# Designing an antibody Fv against Q9LSS7

We began with an antibody Fv that had no reliably predicted position on its target, the protein with UniProt accession Q9LSS7. All structures and binding outcomes here were computed, and none was measured in an experiment.

Target sequence: MGNTSDDDKILSYEDVVLRRSDLDILNGPIFLNDRVIEFYLSFLSTVHSSTTISLIPPSIAFWISNCPDTEYLKDFMKPLNLRDKDLLILPVNDNSNVEVAEGGLHWSLLVYYKEANTFVHHDSYMGVNRWSAKQLFKAVSPFVSNGDASYKECTDTPQQKNGYDCGVFLLATARVICEWFSSGGMKNRDELWFANVKETVPDLVNHLREEILALIKKLMSESVSK

Starting design: VH: QVQLQESGPGLVKPSQTLSLTCSFSGFSLSTSGVGVGWIRQPSGKGLEWLAEIYWDDDKSYNPSLKSRLTISKDTSKNQVSLKITSVTAADTAVYFCARYPGSTFDYWGQGTLVTVSS VL: DIQMTQSTSSLSASVGDRVTITCRASQGISNYLSWYQQKPGKAVKLLIYAASSLQSGVPSRFSGSGSGTDYTLTISSLQQEDFATYFCQQSYSTPYTFGQGTKLEIK

Structure prediction before any mutation:
């Protein structure tokens, strides 16, 4: 296949358009891109179709963190209706240069749980996204909690074994947390989903690329029959 | 408080199997995300990664040596073992074990010298 | 395999000097780079992880920088205890590989 076939659209899913090169990303030992991450977050949103869960796309989370104008941020945030959400899933990227659209090298996850009024940061690479996660927390907190939510680093977050699977850890952690929430949620304020993440994510990340690839192929087949 | 200590035979004859043990304290391999790896250094030379084993018994080996290496753990004893078969003079080195909590070797043992000689 | 190259095998410097040690990867490693200090008769010590993050208990005169393929360890004001051999190491993909080392000697 030439370079033009690598750019070919293979699937439209919700607001995400996947291309053939996105399949190559899943097959290789390379970083997941924004499109694969957004696709799978959109899929989780469909599976956990609750009006109280919001899984925020990477581009939206990035914009929220980097909006320089408080009044413009208020107008942007209004239609998201985040105050009515019980669970927010927010991807974090370490892009520190607002003038570069694709500058970040590391993905992690920030989660808001309304019942505990707490933001929790999960970072599979020794907490290197802590600053970026705190920026996102500060930007979002006024719109969910009047600015009084707690922030927590989860030091028991499973750690990646290679340099390219941070996006896979992000998606696996998001999935486990969504499953935890859909199964009834909080039993103990100090434990939340932490045991579930610790027990499940390490095994899940070994298979998740294959699962996402199989899911995309299944959806492509269903799209052709429509 | 995290400490690792290597033990080995000191001297091994060519063609035999080299067995090394890493005993550690201040952490456990029952903890999610933690592994222990082996690194060696021939005299006056650089460091070479050999193998590692994780809390979930997942293992990784240097491909150039994989056919000769076996790594294992005994979680109840806080020990990790490495075996190297069919040793030659090229296997003469100081052998280190080190803790690997995900992306770096944050604590190392003092090293143990192994000499392969007839 | 990803080759890590430290172009300088030894440096001579005096106490108080600013010292820079460089490391080059044969491909991009996305800041999955560590710096280690080795002294004779002592355990190897982690200094820097994730290219620029300082390990707990390491003096602030040590710093790391770089991205992509090119990385640097800097000691801002050299102390007597800093004379050692310094290794870089990539953790981007197996096999994990080390630079050959840069020995820092007293002038």
């Amino acid at each position: 296949m030439g370079n033009t076939s690598d750019d070919d659209k293979i699937l439209s899913y919700e607001d995400v358009v996947l291309r053939r090169s996105d399949l190559d990303i899943l097959n290789g030992p390379i970083f997941l891109n924004d499109r694969v991450i957004e696709f799978y977050l959109s899929f989780l949103s469909t599976v956990h179709s609750s009006t109280t869960i919001s899984l925020i796309p990477p581009s939206i989370a990035f914009w929220i963190s980097n909006c320089p104008d408080t009044e413009y941020l208020k107008d942007f945030m209004k239609p998201l209706n985040l105050r009515d959400k019980d669970l927010l899933i927010l991807p974090v990227n370490d892009n520190s240069n607002v003038e570069v659209a694709e500058g970040g090298l590391h993905w992690s996850l920030l989660v808001y749980y309304k019942e505990a009024n707490t933001f929790v940061h999960h970072d599979s690479y020794m907490g290197v996204n802590r600053w970026s996660a705190k920026q996102l927390f500060k930007a979002v907190s006024p719109f969910v909690s009047n600015g009084d939510a707690s922030y927590k680093e989860c030091t028991d977050t499973p750690q990646q074994k290679n340099g390219y699977d941070c996006g896979v850890f992000l998606l696996a952690t998001a999935r486990v947390i969504c499953e935890w929430f859909s199964s009834g949620g909080m039993k103990n304020r100090d434990e939340l989903w932490f045991a579930n993440v610790k027990e499940t994510v390490p095994d899940l990340v070994n298979h998740l690329r294959e699962e996402i690839l199989a899911l995309i192929k299944k959806l492509m087949s269903e799209s052709v029959s429509k | 408080q995290v400490q690792l200590q290597e033990s080995g035979p000191g001297l091994v004859k060519p063609s035999q199997t080299l067995s090394l043990t890493c005993s550690f304290s201040g952490f456990s391999l029952s903890t999610s995300g933690v592994g222990v790896g082996w690194i060696r250094q021939p005299s006056g030379k650089g460091l070479e990664w050999l193998a590692e084993i994780y809390w979930d018994d997942d293992k990784s080996y240097n491909p150039s040596l994989k056919s000769r290496l076996t790594i294992s753990k005994d979680t109840s004893k806080n020990q990790v073992s490495l075996k190297i078969t069919s040793v030659t003079a090229a296997d003469t080195a100081v052998y280190f074990c080190a803790r690997y909590p995900g992306s770096t070797f944050d604590y190392w043992g003092q090293g143990t010298l192994v000499t392969v000689s007839s | 395999d990803i080759q890590m190259t430290q172009s300088t095998s030894s440096l001579s410097a005096s106490v108080g000097d600013r010292v820079t040690i460089t490391c080059r990867a044969s491909q991009g490693i996305s800041n999955y780079l560590s710096w280690y200090q080795q002294k004779p008769g002592k355990a190897v010590k982690l200094l820097i992880y994730a290219a620029s993050s300082l390990q707990s208990g390491v003096p602030s005169r040590f710093s790391g920088s770089g991205s992509g393929t090119d990385y640097t360890l800097t000691i801002s004001s050299l102390q007597q205890e800093d004379f050692a051999t310094y290794f870089c190491q990539q953790s981007y993909s197996t096999p994990y590989t080390f630079g050959q080392g840069t020995k820092l000697e007293i002038k």

HC and LC mark the binder's heavy and light chains, and residues with neither label belong to the target. Numbering is sequential along each chain and follows no antibody scheme.

1. The first variant was HC p.Glu52His/LC p.Ser30Arg, and its predicted binding was as poor as that of the starting design. It removed an acid from CDR-H2 and added a positive charge to CDR-L1. Neither design settled convincingly on the target, so there were no contacts to compare, and the start remained the running best.

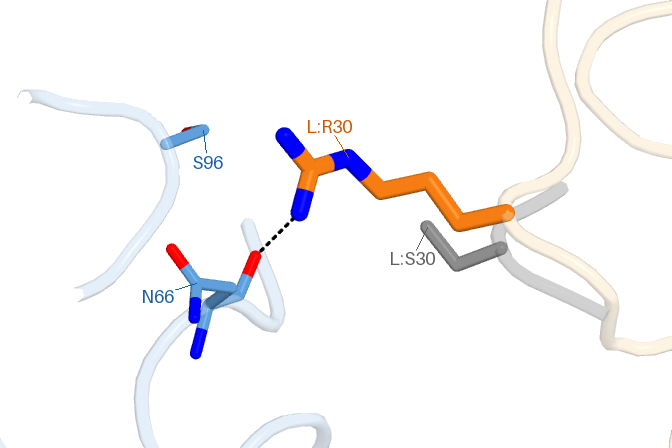
LC p.Ser30Arg near target Asn66 and Ser96, with the old binder overlaid on the new pose, the old side chain gray, the new one orange and target residues blue. These views use one predicted model apiece and draw its polar contacts as dashes; the description keeps to bonds found in a majority of the models.

2. HC p.Glu52His/p.Pro101Arg yielded a binder expected to grip the target just as poorly as the running best. A long, positively charged side chain replaced the rigid proline in CDR-H3, but the Fv's placement stayed uncertain. Both mutations were dropped.

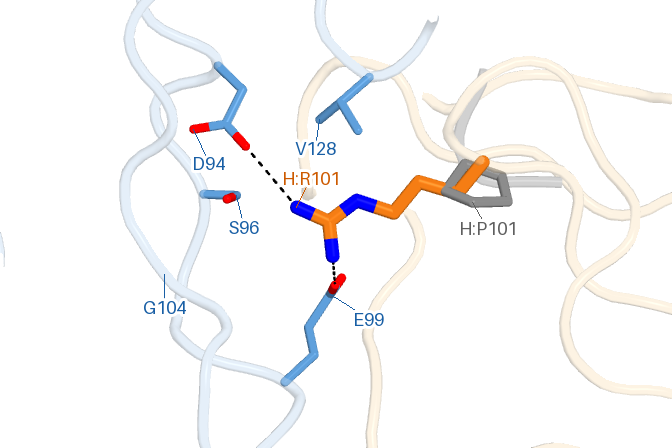
HC p.Pro101Arg near target Asp94, Ser96 and Glu99, with the old binder overlaid on the new pose.

3. Our model estimated that HC p.Glu52His/p.Pro101Tyr did not change binding. An aromatic ring at the same CDR-H3 position did no more than arginine to establish an interface, and we stayed with the starting design.

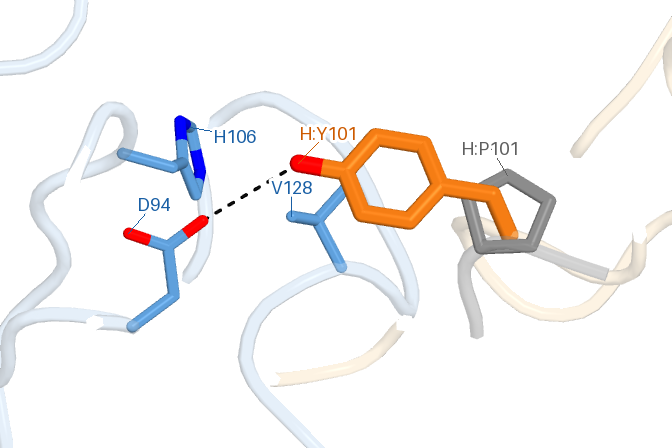
HC p.Pro101Tyr near target Asp94, His106 and Val128, with the old binder overlaid on the new pose.

4. Under HC p.Gly33Ser/p.Glu52Tyr, predicted binding was far better, and the Fv took up a definite position. In CDR-H1, HC Ser33 hydrogen-bonded to the side chain and backbone of target Asp156, using its own backbone as well as the hydroxyl that glycine lacked. In CDR-H2, HC Tyr52 lay against target Lys161. A small hydrogen-bond donor suits an aspartate, and an aromatic ring can cover the hydrocarbon stretch of a lysine. Either could have driven the gain, since they arrived together. This variant became the running best.

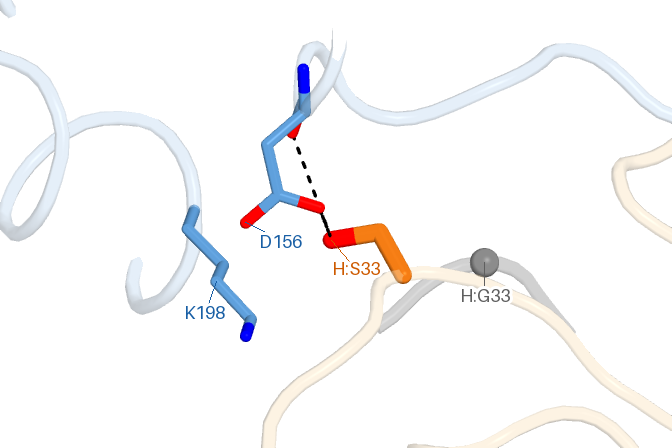
HC p.Gly33Ser with target Asp156 and Lys198.

5. In this binder, HC p.Ser33Gly/p.Tyr52His/LC p.Ala50Tyr sharply reduced predicted binding. In CDR-L2, LC Ala50 had touched target Tyr125 and Val128 and made a backbone hydrogen bond to Tyr125. Now the Fv could no longer be placed with confidence. Losing the hydroxyl beside Asp156 and the large ring beside Lys161 was a plausible cause, although this variant could not separate the mutations. None was kept.

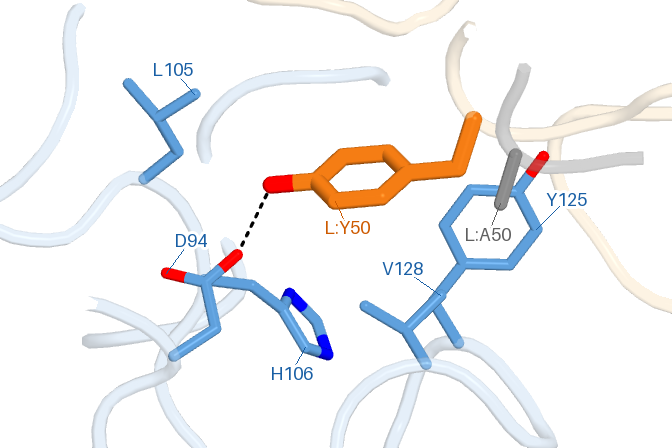
LC p.Ala50Tyr with target Asp94, Tyr125 and Val128.

6. For the HC p.Ser33Gly/p.Tyr52His/p.Ser103Asn variant, the modelled interface bound far worse. In CDR-H3, HC Ser103 had rested against target Tyr125 and hydrogen-bonded to the backbone of Gln160. Afterwards, no dependable pose remained. Asparagine may have been too bulky there, but the other two mutations could have accounted for the whole loss. The running best stood.

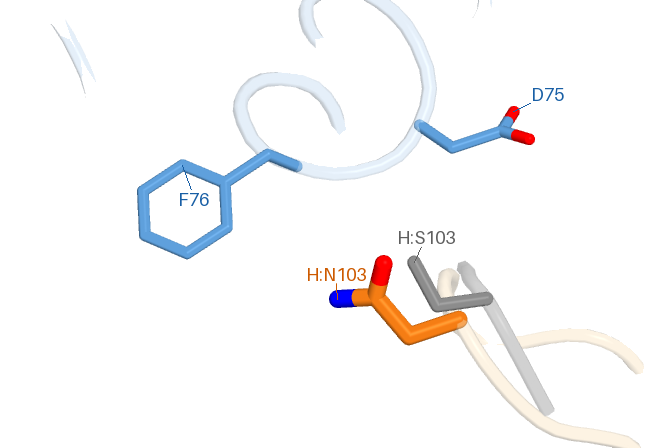
HC p.Ser103Asn near target Asp75 and Phe76, with the old binder overlaid on the new pose.

7. Next came HC p.Ser33Gly/p.Tyr52His/LC p.Ser53Glu, whose computed binding was far weaker than that of the running best. LC Ser53 in CDR-L2 had only grazed target Val128, yet the whole placement again became uncertain. That pointed toward the recurring HC pair, though the added negative charge could have contributed. The variant was discarded.

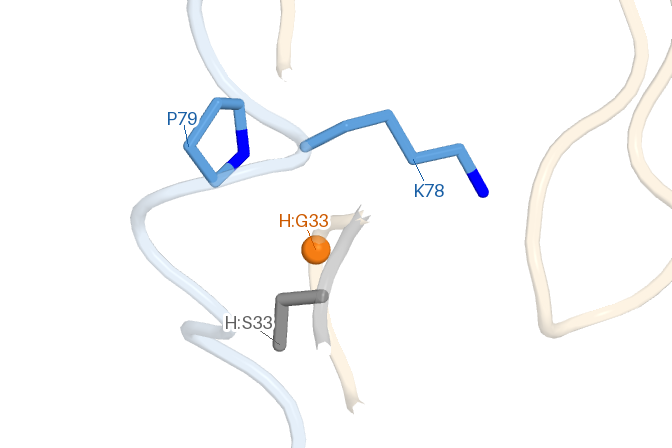
HC p.Ser33Gly near target Lys78 and Pro79, with the old binder overlaid on the new pose.

8. HC p.Ser33Gly/p.Tyr52His/LC p.Tyr92Trp yielded a binder predicted to grip far less firmly. In CDR-L3, LC Tyr92 had lain against target Gly163 and Tyr164, sharing a backbone-to-backbone hydrogen bond with Gly163. This variant also lacked a trustworthy pose and was set aside. With the same HC pair present in four such losses, we learned little about tryptophan itself.

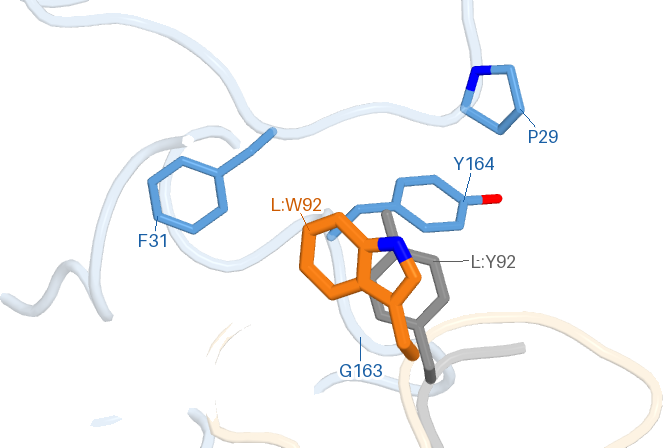
LC p.Tyr92Trp with target Pro29, Phe31, Gly163 and Tyr164.

9. Our model estimated that LC p.Gly28Arg/p.Ala50Tyr/p.Ser93Asn boosted binding slightly. LC Tyr50 kept the packing against target Tyr125 and Val128 and exchanged the backbone hydrogen bond to Tyr125 for a bond to Asp94, presumably through its longer reach. In CDR-L3, LC Asn93 packed against and hydrogen-bonded to target Tyr164, which the serine had only brushed. LC position 28 in CDR-L1 made no lasting contact before or after, and LC Tyr32 lost its packing against Gln160. No single mutation could claim the gain, but LC Tyr50 now looked an unlikely cause of the loss in variant 5. All three entered the running best.

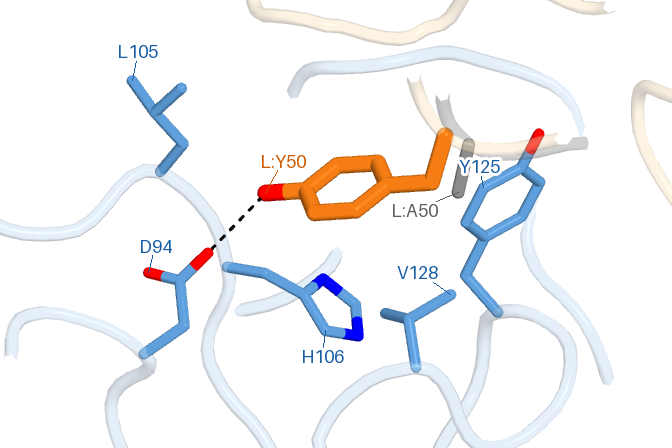
LC p.Ala50Tyr with target Asp94, Leu105, His106, Tyr125 and Val128.

10. Under HC p.Ser32Asn/p.Gly102Ala, predicted binding was essentially unaffected. HC Asn32 in CDR-H1 skimmed target Asp156 and Lys198, as the serine had. In CDR-H3, HC Ala102 turned glancing contacts into packing against Tyr125 and Gln159, with a backbone hydrogen bond to Tyr125. HC Thr31 gained a backbone bond to Lys198, HC Trp55 reached Pro202, and HC Ser103 switched from packing against Tyr125 to hydrogen-bonding with it. However, HC Tyr54 and HC Ser103 lost their bonds to the backbones of Gln159 and Gln160, respectively. Gains and losses apparently cancelled, and neither mutation was retained.

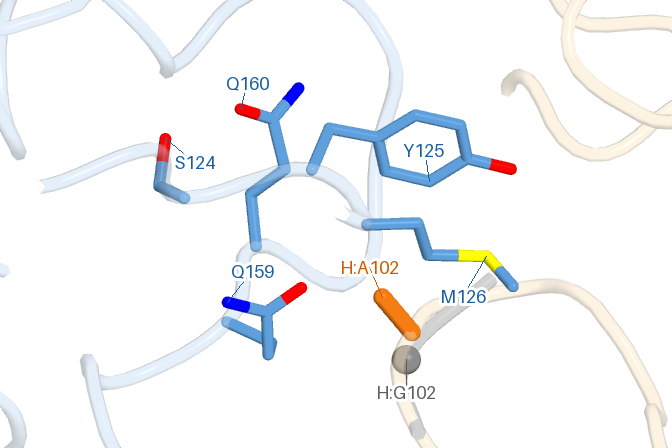
HC p.Gly102Ala with target Ser124, Tyr125, Met126, Gln159 and Gln160.

11. In this binder, HC p.Gly102Ala/LC p.Ser30Thr/p.Asn31Thr did not appreciably alter computed binding. HC Ala102 met target Tyr125 and Met126, while HC Tyr54 and HC Ser103 changed contacts as in variant 10. In CDR-L1, LC Thr30 traded a faint touch on Leu105 for packing against target Gly103 and Gly104, but LC Thr31 gave up the asparagine's contact with Leu105. This looked like another even exchange, and the running best was unchanged.

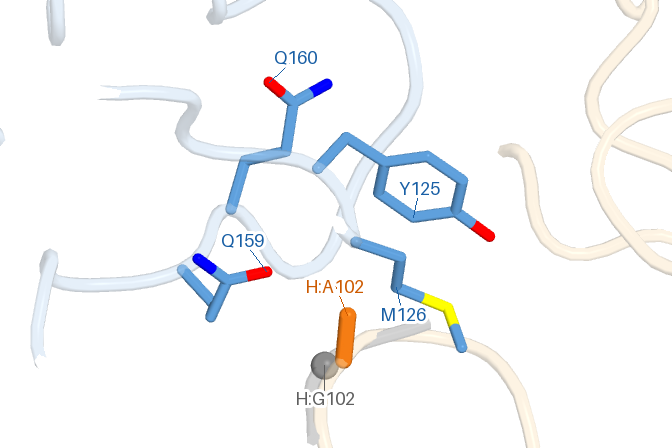
HC p.Gly102Ala with target Tyr125, Met126, Gln159 and Gln160.

12. For the variant with HC p.Gly102Ala alone, the modelled interface bound about the same. The added methyl group sat against target Tyr125 and Met126, and HC Ser103 gained a hydrogen bond to Tyr125. HC Ser33, however, lost packing and some hydrogen bonding with Asp156, which may have offset this. Alanine by itself offered no clear advantage, and the variant was not adopted.

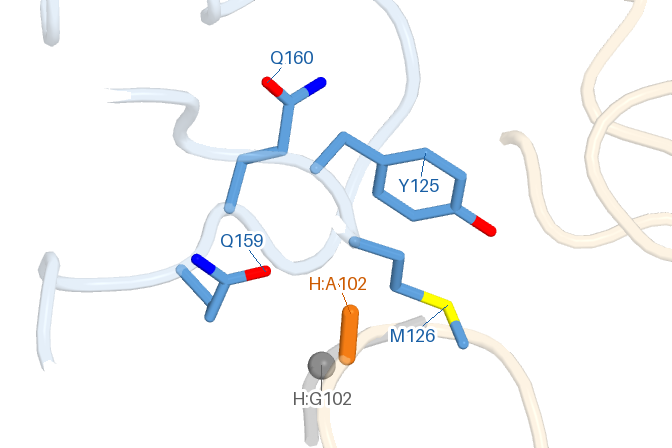
HC p.Gly102Ala beside target Tyr125, Met126, Gln159 and Gln160.

13. The next variant was HC p.Gly102Ala/LC p.Ala51Thr, and its predicted binding was slightly stronger than that of the running best. HC Ala102 fitted against target Tyr125, Met126 and Gln159 together, and HC Tyr54 and HC Ser103 repeated the changes seen in variant 10. Comparison with variant 12 suggested that LC Thr51 supplied the small edge. Yet this CDR-L2 position made no persistent contact with the target as either residue, so its contacts did not explain why. Both mutations were carried forward.

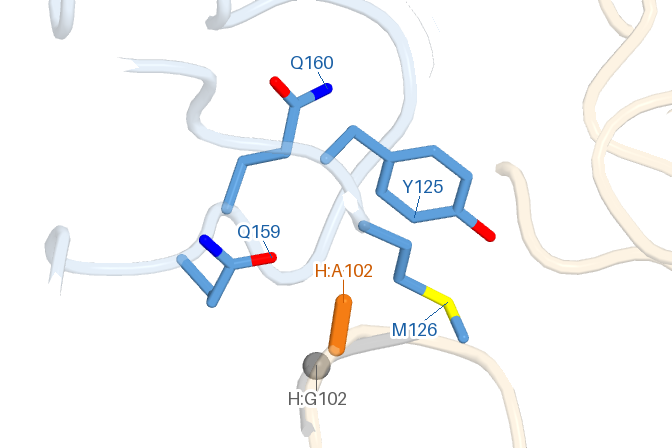
HC p.Gly102Ala among target Tyr125, Met126, Gln159 and Gln160.

14. HC p.Trp55Phe/p.Ala102Met/LC p.Ser91Tyr yielded a binder expected to grip far less firmly, with no reliable placement. HC Trp55 in CDR-H2 had leaned on target Lys198, HC Ala102 had fitted against Tyr125, Met126 and Gln159, and LC Ser91 in CDR-L3 had hydrogen-bonded to Tyr125. Two larger side chains may have crowded Tyr125, and the smaller ring may have covered Lys198 less well, but these effects could not be separated. None of the mutations was kept.

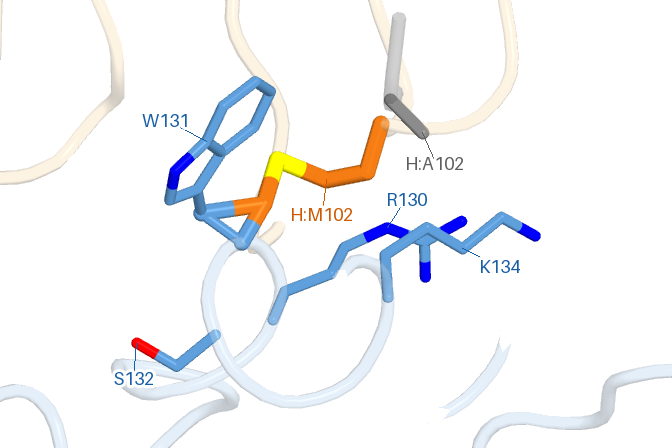
HC p.Ala102Met near target Arg130, Trp131, Ser132 and Lys134, with the old binder overlaid on the new pose.

The best design overall was variant 13, carrying HC p.Gly33Ser/p.Glu52Tyr/p.Gly102Ala and LC p.Gly28Arg/p.Ala50Tyr/p.Ala51Thr/p.Ser93Asn. Its interface was confidently modelled, and its predicted binding was far better than that of the start.

Final design: VH: QVQLQESGPGLVKPSQTLSLTCSFSGFSLSTSSVGVGWIRQPSGKGLEWLAYIYWDDDKSYNPSLKSRLTISKDTSKNQVSLKITSVTAADTAVYFCARYPASTFDYWGQGTLVTVSS VL: DIQMTQSTSSLSASVGDRVTITCRASQRISNYLSWYQQKPGKAVKLLIYYTSSLQSGVPSRFSGSGSGTDYTLTISSLQQEDFATYFCQQSYNTPYTFGQGTKLEIK

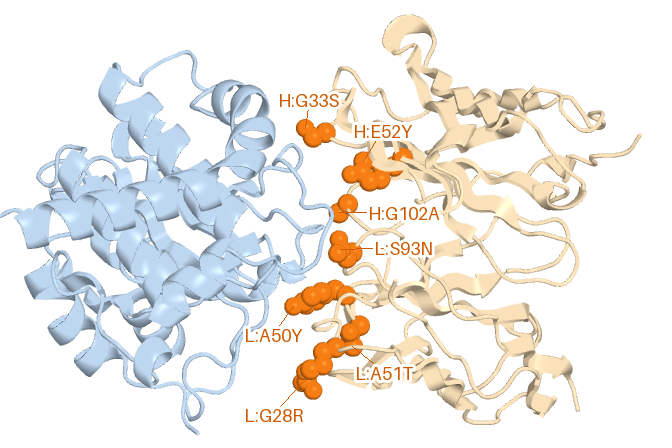
The whole final complex, with the target pale blue, the binder pale orange and the side chains that differ from the start as orange spheres.

So what did this target want from a binder? Above all, the predictions favored the pairing of a small hydroxyl at HC 33, facing target Asp156, with a tyrosine at HC 52, facing target Lys161. That lysine was surrounded: HC Tyr54, HC Tyr100 and HC Ser103 also packed against it, HC Asp58 supplied a salt bridge, and LC Tyr96 bonded to its backbone.

Around target Tyr125, Met126 and Val128, the favored design placed tyrosines at LC 49 and LC 50, the latter reaching Asp94, alongside compact residues at HC 101 to 104 and LC 91. LC Tyr32 and LC Tyr92 covered the loop around Gly163, and HC Trp55 lay against Lys198. Extra contacts often came with losses elsewhere and brought little predicted benefit. The predictions argued against combining glycine at HC 33 with histidine at HC 52, and against enlarging HC 102 and LC 91 while shrinking the ring at HC 55.